What Makes a Minibinder Suit a DUF4232 Domain: Fifteen Rounds of Swaps

Target, a DUF4232 domain-containing protein from Enterobacterales (possibly one domain of it): MFKLKFNSVTFLCLLPVASALADSTPILPCRSADIRLHTDDRNGLYDGMSQGGMSLVLYNAGEAPCMLPPRPALSFSDAEHRPLTAERRTARGMYPGPALPPVIVPAGEALQILLRWVASDAFDGGHCIRPAFVSLALDGGALSAPFNRTMCAVKGQTGYYSQSLTGTP

Starting binder, a 75-residue minibinder: MEEAESSVLDEDLKYYSKYYVRFLQAYDRFEEDGDEKYYEEMLEYLKRALEYSKNLTERQYQFVEELYEEVEAYQ

The two are predicted to dock like this:
Amino acid sequence: MFKLKFNSVTFLCLLPVASALADSTPILPCRSADIRLHTDDRNGLYDGMSQGGMSLVLYNAGEAPCMLPPRPALSFSDAEHRPLTAERRTARGMYPGPALPPVIVPAGEALQILLRWVASDAFDGGHCIRPAFVSLALDGGALSAPFNRTMCAVKGQTGYYSQSLTGTP
Amino acid sequence: MEEAESSVLDEDLKYYSKYYVRFLQAYDRFEEDGDEKYYEEMLEYLKRALEYSKNLTERQYQFVEELYEEVEAYQ
């Protein structure tokens, strides 16, 4: 199992090929063609006083497990698909945070991302947008789903929404 | 016999995924409120995920090892 000297030697191109067997087939990044995106508001479970929420559900319709980003970049657009600026709110904790390995989603299974936001202007001079679509970037292109919710920037914080890590809800 | 060996490999992936997700859950909570107990949970679950990653691929093991070192060095 531990062939560390073998790994160091593989950079020299002069080494035997195929002598080291991979322990398993590589798990590849999910391609947009294999992933189905939809939203789930859990019948209003996430709604509260001036709060909104929704799950982004990422279903692997492919035949192999694949890797999803732990915090994929999201973008928002209006009904004409023009971009709307909406930044993810920063949180406390580790800063700067480490690079996180991708999350594995088995074939035929789904993982979720929870979005939360302030749904109405609860402060003077608040700024609200109403995106028609939310989009998620993957290899092979973006996936989009209807959003159609009002979300507002919180005074004193940057950004409009919070985003869980993939698979944690 | 091959079914048994395949079953062992699938089990390592299952336990790796379980502990990595638990690490991510603790990390989410630590990002939200900064409580040191979640940092300790991050370390514990990541240590377990690292142990199971040894039986996956060399690249996956190295990635998780680098992550563990980075989280452990956080002060």
């Amino acid at each position: 199992m531990f062939k560390l000297k073998f790994n160091s030697v593989t950079f020299l191109c002069l080494l035997p090929v195929a002598s080291a067997l991979a322990d398993s087939t590589p798990i590849l990044p999910c391609r947009s063609a294999d992933i189905r995106l939809h939203t789930d508001d859990r019948n209003g479970l996430y709604d509260g006083m001036s709060q909104g929420g929704m799950s982004l559900v990422l279903y692997n319709a492919g035949e192999a497990p694949c890797m999803l980003p732990p915090r994929p970049a999201l973008s928002f657009s209006d009904a004409e698909h023009r971009p709307l600026t909406a930044e993810r709110r920063t949180a406390r904790g580790m800063y700067p945070g480490p690079a996180l390995p991708p999350v594995i989603v088995p074939a035929g299974e789904a993982l979720q991302i929870l979005l939360r936001w302030v749904a109405s202007d609860a402060f003077d001079g608040g700024h609200c947008i109403r995106p028609a679509f939310v989009s998620l970037a993957l290899d092979g292109g973006a996936l989009s789903a209807p959003f159609n919710r009002t979300m507002c920037a919180v005074k004193g914080q940057t950004g409009y929404y919070s985003q869980s890590l993939t698979g944690t809800p | 016999m091959e079914e048994a060996e395949s079953s062992v490999l699938d089990e390592d992936l299952k336990y790796y995924s379980k502990y990595y997700v638990r690490f991510l859950q603790a990390y989410d909570r630590f990002e939200e409120d900064g409580d040191e107990k979640y940092y300790e949970e991050m370390l514990e679950y990541l240590k377990r995920a690292l142990e199971y990653s040894k039986n996956l691929t060399e690249r996956q093991y190295q990635f998780v090892e680098e992550l563990y070192e980075e989280v452990e060095a956080y002060q």

Every structure and every outcome below was computed, not measured at the bench, and whether any of these proteins really binds is unknown.

The site on the target is largely nonpolar. Its centre is a loop rich in proline, running from Gly97 to Pro102, that leads into a strand carrying Val103 and Ile104. To one side lie Arg71 and a second loop, Gln163 to Thr168. To the other lie Pro65, Met67, Pro106 and the loop around Ile27.

The binder met this surface mainly with helices 1 and 3. On helix 1, Leu13 and Tyr16 rested on the target's Ile104, Tyr20 touched Pro101 and Val103, and Asp28 reached Leu165 and Thr168. On helix 3, Phe63 and Leu67 covered Leu100 and Pro101. Each candidate below was built from the reference, meaning the best design so far, and compared with it.

1. The first candidate carried four swaps: threonine in place of Gln25, tryptophan in place of Tyr27, methionine in place of Phe63 and glutamine in place of Leu67. It was much less likely to bind, by the model, so the starting design stayed the reference. There, Gln25 hydrogen-bonded to the backbone of the target's Thr168, Tyr27 lay against Met94, Pro98, Leu100 and Leu165, and Phe63 and Leu67 covered Leu100 and Pro101. The candidate had no placement the model trusted, so its new contacts cannot be read. Polar glutamine in leucine's nonpolar surroundings may have contributed, but the four swaps cannot be separated.

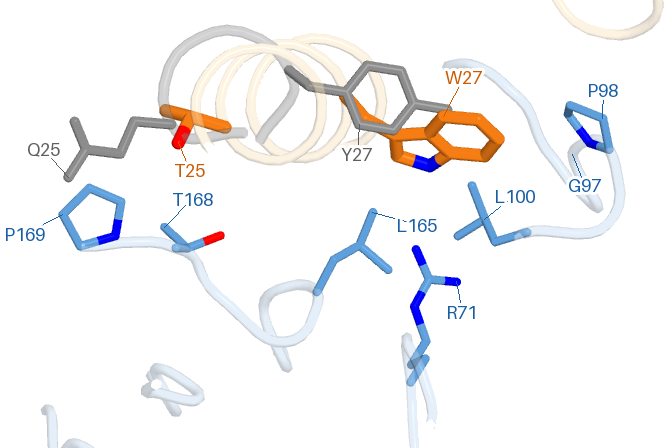
Tryptophan in place of Tyr27 and threonine in place of Gln25, with old side chains gray, new ones orange, and the target's Arg71, Pro98, Leu100, Leu165 and Thr168 among the residues in blue. Only one of the repeated predictions is pictured each time, with dashes for its possible hydrogen bonds; the description keeps to bonds found in a majority of the models.

2. Next came arginine in place of Lys14, threonine in place of Val21, glutamate in place of Asp28 and tyrosine in place of Gln60. Predicted affinity was higher, and all four swaps were carried forward. Lys14 had made no steady contact, whereas Arg14 paired with the target's Glu109 and touched Pro106. Glu28 kept the contacts of Asp28 with Ser164, Leu165 and Thr168 and added a salt bridge to Arg71. Tyr60 covered Met67, Pro101, Pro102 and Ile104, where Gln60 had barely reached, and Thr21 rested on Gly167. The two new charge pairs plausibly helped, though no single swap can be credited.

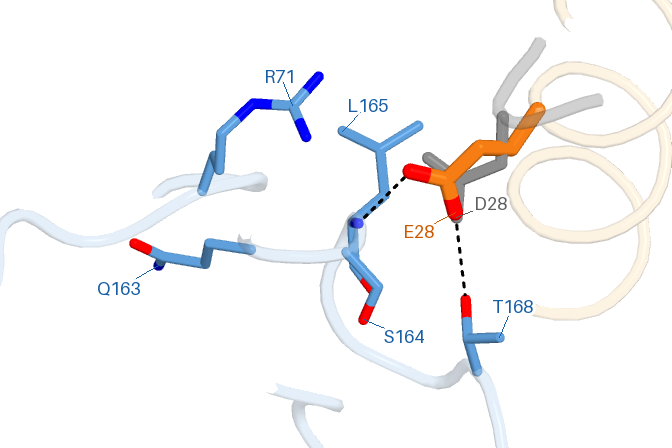
Glutamate in place of Asp28, beside the target's Arg71, Gln163, Ser164, Leu165 and Thr168.

3. This candidate put isoleucine in place of Glu28 and phenylalanine in place of Leu67. By the model it was much less likely to bind, and the reference stood. Glu28 had held Arg71 through a salt bridge and hydrogen-bonded to Leu165 and Thr168; Leu67 had sat on Pro98, Leu100 and Pro101. Isoleucine can form neither the salt bridge nor those side-chain hydrogen bonds, a likely part of the loss. How much the bulkier Phe67 added is unclear, since the model gave no reliable pose.

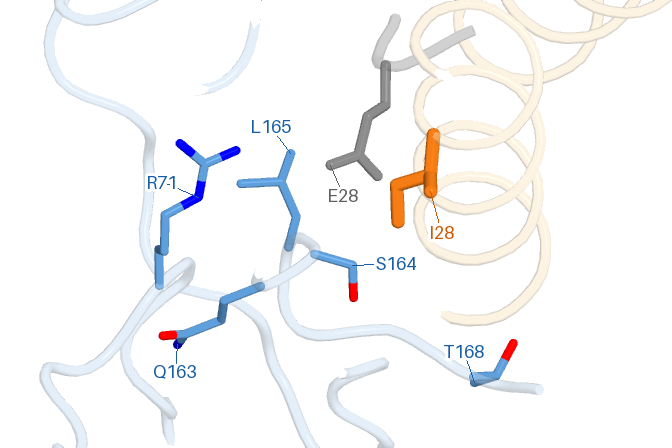
Isoleucine in place of Glu28, with the target's Arg71, Gln163, Ser164, Leu165 and Thr168.

4. Four swaps came together here: methionine in place of Ser17, methionine in place of Gln25, lysine in place of Glu28 and valine in place of Tyr74. Predicted affinity was much lower, and none was kept. In the reference, Ser17 hydrogen-bonded to the backbone of the target's Ile104 and touched Pro106, while Glu28 held Arg71. Gln25 and Tyr74 made only faint contacts. Lysine would set a positive charge near the positive Arg71, which probably hurt, but the model's uncertain placement leaves the shares unknown.

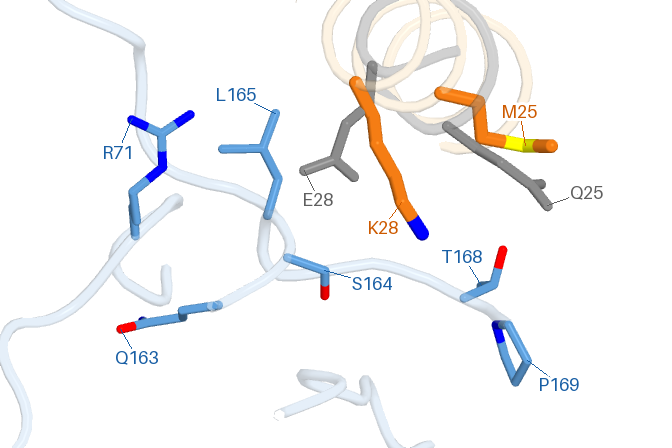
Lysine in place of Glu28 and methionine in place of Gln25, near the target's Arg71, Ser164, Leu165 and Thr168.

5. Arginine in place of Glu28 was paired with lysine in place of Leu67. The result was much less likely to bind, by the model, and the reference was unchanged. Glu28 had faced the target's Arg71, and Leu67 had lain on the nonpolar patch of Pro98, Leu100 and Pro101. Both swaps brought in positive charge, one near another positive charge and one among nonpolar side chains. Either could plausibly explain the drop, and no dependable pose emerged to choose between them.

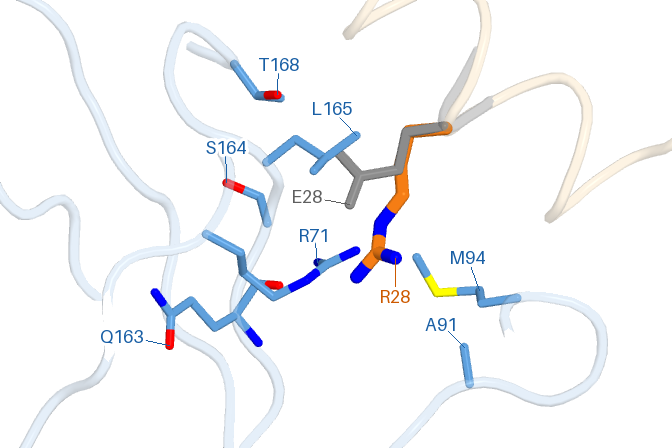
Arginine in place of Glu28, laid onto the reference's pose, with the target's Arg71, Met94, Ser164, Leu165 and Thr168.

6. Alanine in place of Gln25 and serine in place of Glu31 made up the next candidate. Predicted affinity was about the same, so the reference was kept. Gln25 had only brushed the target's Thr168, and Glu31 had rested on Met94; the smaller residues made no steady contact at all. Tyr60 also lost its touch on Met67. The small effect suggests that these two side chains had been contributing little.

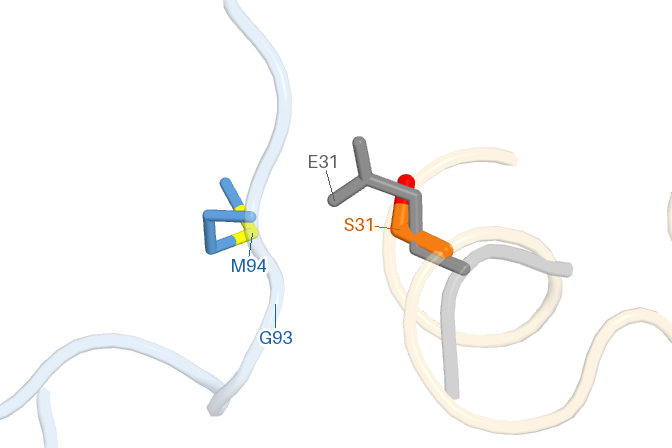
Serine in place of Glu31, near the target's Gly93 and Met94.

7. Here leucine replaced Tyr16, phenylalanine replaced Leu24, phenylalanine replaced Glu31 and tyrosine replaced Phe63. The candidate was much less likely to bind, by the model, and the reference held. Tyr16 had covered the target's Ile104, Leu24 had touched Leu100 and Leu165, Glu31 had met Met94, and Phe63 had lain across Ala99, Leu100, Pro101 and Pro102. With no trustworthy pose, the contacts do not show which swap did the damage. One possibility is the hydroxyl that tyrosine brought into Phe63's nonpolar surroundings.

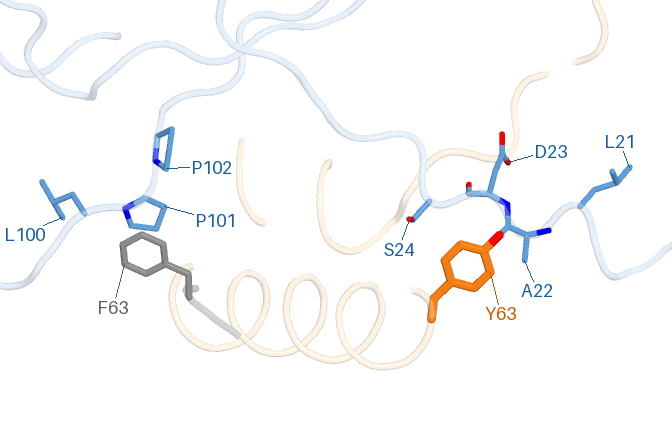
Tyrosine in place of Phe63, laid onto the reference's pose, with the target's Leu100, Pro101 and Pro102 among the residues drawn.

8. The eighth candidate combined glutamate in place of Leu24, phenylalanine in place of Tyr27, leucine in place of Tyr60 and tyrosine in place of Phe63. Predicted affinity fell by a large margin, and all four were dropped. Leu24 had touched the target's Leu100 and Leu165, so a negative charge there was probably unwelcome. Leucine at 60 also could not make Tyr60's side-chain hydrogen bond to the backbone of Pro102. Tyr27 had lain on Pro98 and Leu165. The model placed the candidate too uncertainly to rank these losses.

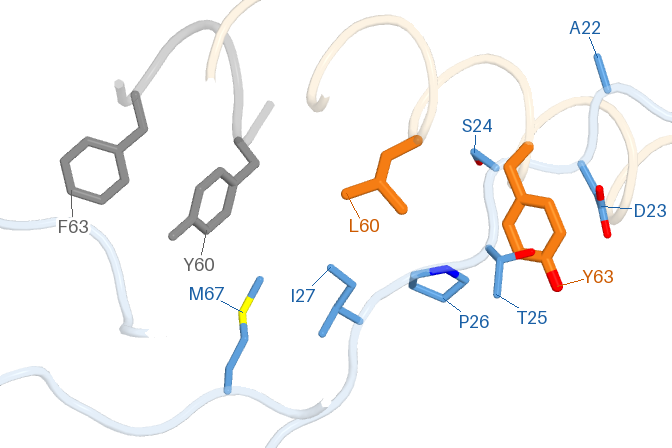
Tyrosine in place of Phe63 and leucine in place of Tyr60, laid onto the reference's pose, with the target's Ile27 and Met67 among the residues drawn.

9. Phenylalanine in place of Glu31 came with glycine in place of Leu67. By the model, this pair was much less likely to bind, and the reference stayed put. Glu31 had touched only Met94 on the target, while Leu67 had covered Pro98, Leu100 and Pro101. Glycine has no side chain to cover them, a plausible cause, although Phe31 was never tested alone and no firm pose was available.

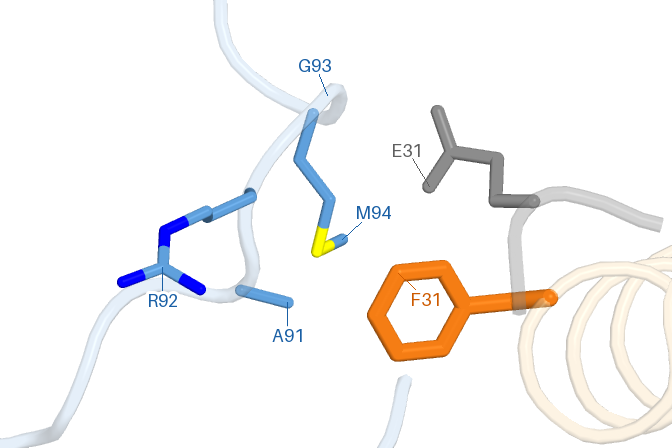
Phenylalanine in place of Glu31, laid onto the reference's pose, near the target's Ala91, Arg92, Gly93 and Met94.

10. Isoleucine in place of Leu13 was joined by glutamine in place of Glu70. The candidate was more likely to bind, by the model, and both swaps entered the reference. Leu13 had rested on the target's Pro65 and Ile104; Ile13 kept Pro65 and met Ile27 instead of Ile104. At position 70, contact with Pro98 weakened to a graze. Replacing a charged residue with a neutral one beside a proline may have cost little, but the contacts do not clearly explain the gain.

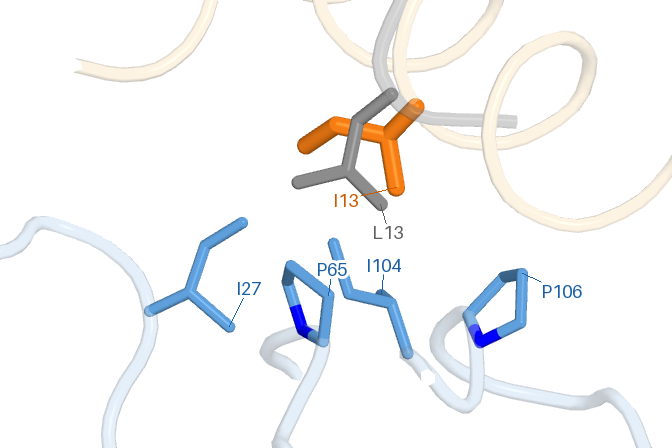
Isoleucine in place of Leu13, with the target's Ile27, Pro65, Ile104 and Pro106.

11. Valine in place of Ile13 and aspartate in place of Tyr20 were tried together. Predicted affinity was lower, and neither was retained. Val13 kept the target's Pro65 but exchanged Ile27 for Pro106. Tyr20 had hydrogen-bonded to the backbone of Pro101 and rested on Pro101 and Val103, whereas Asp20 barely reached Val103. The whole binder shifted, and Arg14 lost Pro106. Losing the large aromatic ring at position 20 is a reasonable suspect.

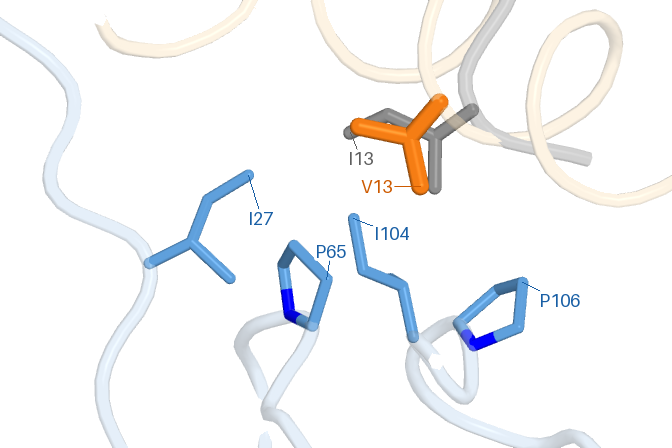
Valine in place of Ile13, with the target's Ile27, Pro65, Ile104 and Pro106.

12. Leucine in place of Ser17 was combined with lysine in place of Glu28. This candidate was much less likely to bind, by the model, leaving the reference as it was. Ser17 had hydrogen-bonded to the backbone of the target's Ile104, something leucine's side chain cannot do. Glu28 had bridged to Arg71, which lysine's like charge would tend to repel. Both losses probably mattered, in unknown proportion, as the pose was not dependable.

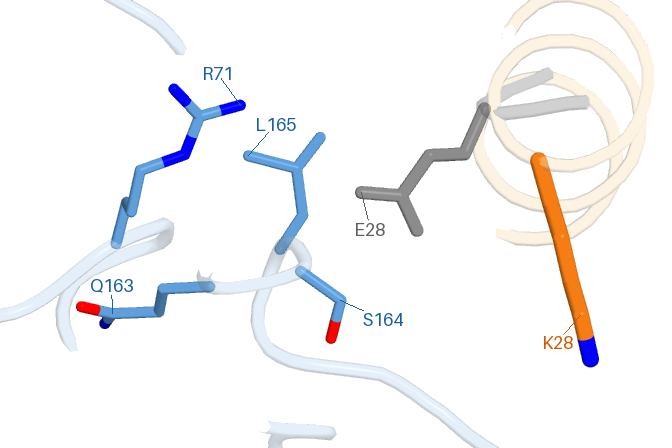
Lysine in place of Glu28, near the target's Arg71, Gln163, Ser164 and Leu165.

13. Proline in place of Thr57, in the loop before helix 3, came with arginine in place of Tyr74, near the binder's end. Predicted affinity was higher, and both swaps were carried forward. Thr57 had touched the target's Pro26; Pro57 rested on Ile27 instead. Tyr74 had only grazed Pro98, and Arg74 made no steady contact. Nonpolar proline suits a nonpolar neighbour such as Ile27, which may account for part of the gain, but the swaps were not separated.

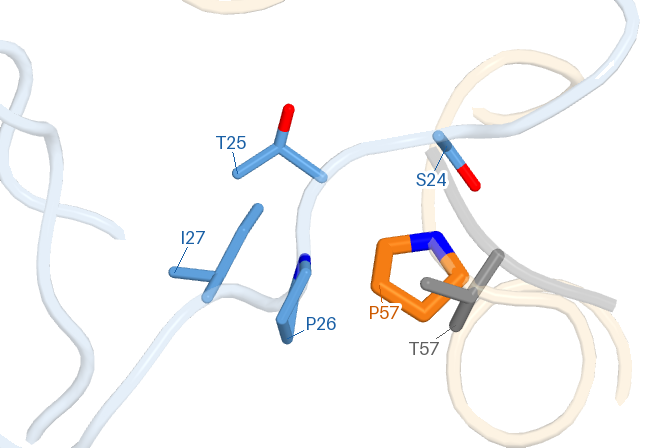
Proline in place of Thr57, with the old binder laid onto the new pose, near the target's Ser24, Thr25, Pro26 and Ile27.

14. Phenylalanine in place of Tyr20 was tried with proline in place of Leu24. The candidate was much less likely to bind, by the model, and the reference remained. Tyr20 had hydrogen-bonded to the backbone of the target's Pro101, which phenylalanine cannot do, and Leu24 had touched Leu100 and Leu165. Proline tends to disrupt helices, and position 24 lies within helix 1, so it may have done much of the harm. No reliable pose was found to test that.

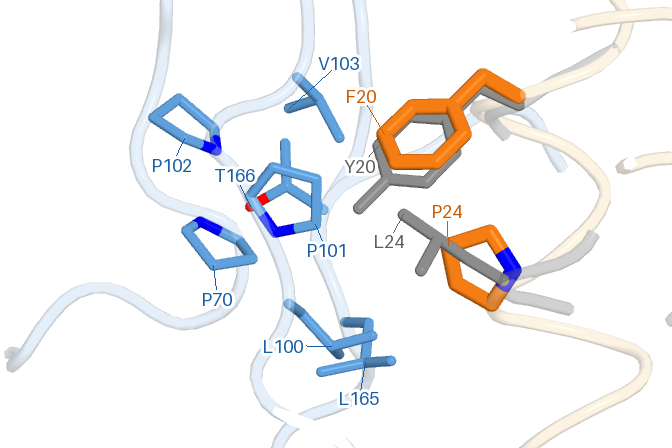
Phenylalanine in place of Tyr20 and proline in place of Leu24, with the target's Leu100, Pro101, Val103 and Leu165 among the residues drawn.

15. The last candidate had phenylalanine in place of Tyr16 and glutamine in place of Thr21. It was about as likely to bind as the reference, by the model, so neither swap was adopted. Phe16 still rested on the target's Ile104, while Gln21 only grazed Ile104, Leu111 and Gly167. Glu28 lost its salt bridge to Arg71 but regained a hydrogen bond to Thr168, and Gln25 again bonded to that residue's backbone. These gains and losses may roughly have cancelled.

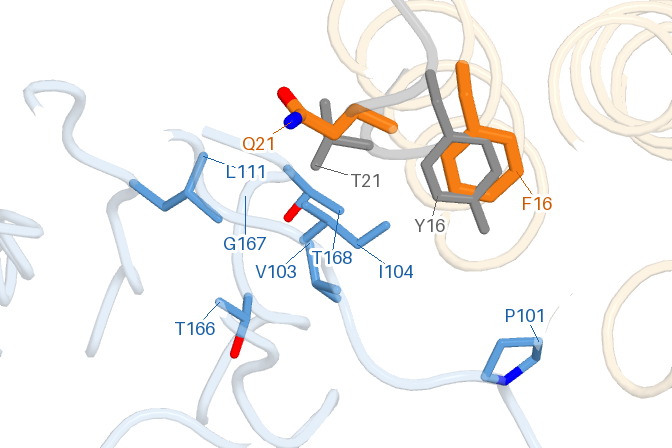
Phenylalanine in place of Tyr16 and glutamine in place of Thr21, near the target's Ile104, Leu111, Gly167 and Thr168.

The best design overall was therefore the thirteenth candidate, much more likely to bind than the starting design, by the model.

Final binder: MEEAESSVLDEDIRYYSKYYTRFLQAYERFEEDGDEKYYEEMLEYLKRALEYSKNLPERYYQFVEELYEQVEARQ

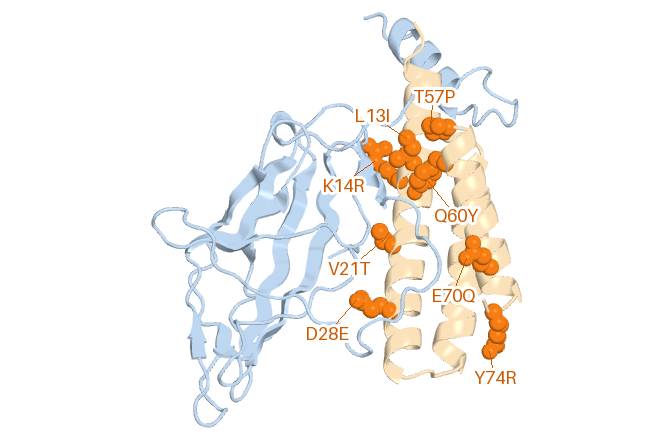
The whole final complex, target pale blue and binder pale orange, with side chains that differ from the start shown as orange spheres.

What does this target want from a binder? The predictions favor a nonpolar face on helices 1 and 3, edged with a few well-placed polar and charged groups. Leu67 and Phe63 cover the proline-rich loop around Leu100 and Pro101. Every candidate that changed either one fared much worse, though always alongside other swaps, so keeping both is the safer reading. The same holds for Leu24, beside Leu100 and Leu165, where phenylalanine, glutamate and proline all appeared in failing sets.

Position 28 favors glutamate, which can pair with the target's Arg71. Isoleucine, lysine and arginine there all came with large predicted losses, again never alone. Arg14 offers a matching pair with Glu109. Tyr20 and Ser17 look worth keeping for their hydrogen bonds to the target's backbone, and Tyr60 for its broad contact near Met67 and Pro102. Isoleucine at 13 and proline at 57 suit the nonpolar area around Pro65 and Ile27, though each arrived with a partner swap.

Some positions look more forgiving. Phenylalanine at 16, glutamine at 21, alanine at 25 and serine at 31 appeared in candidates predicted to do about as well as the reference. What the predictions advise against is positive charge near Arg71, charged or polar side chains in place of Leu24 or Leu67, and proline within helix 1.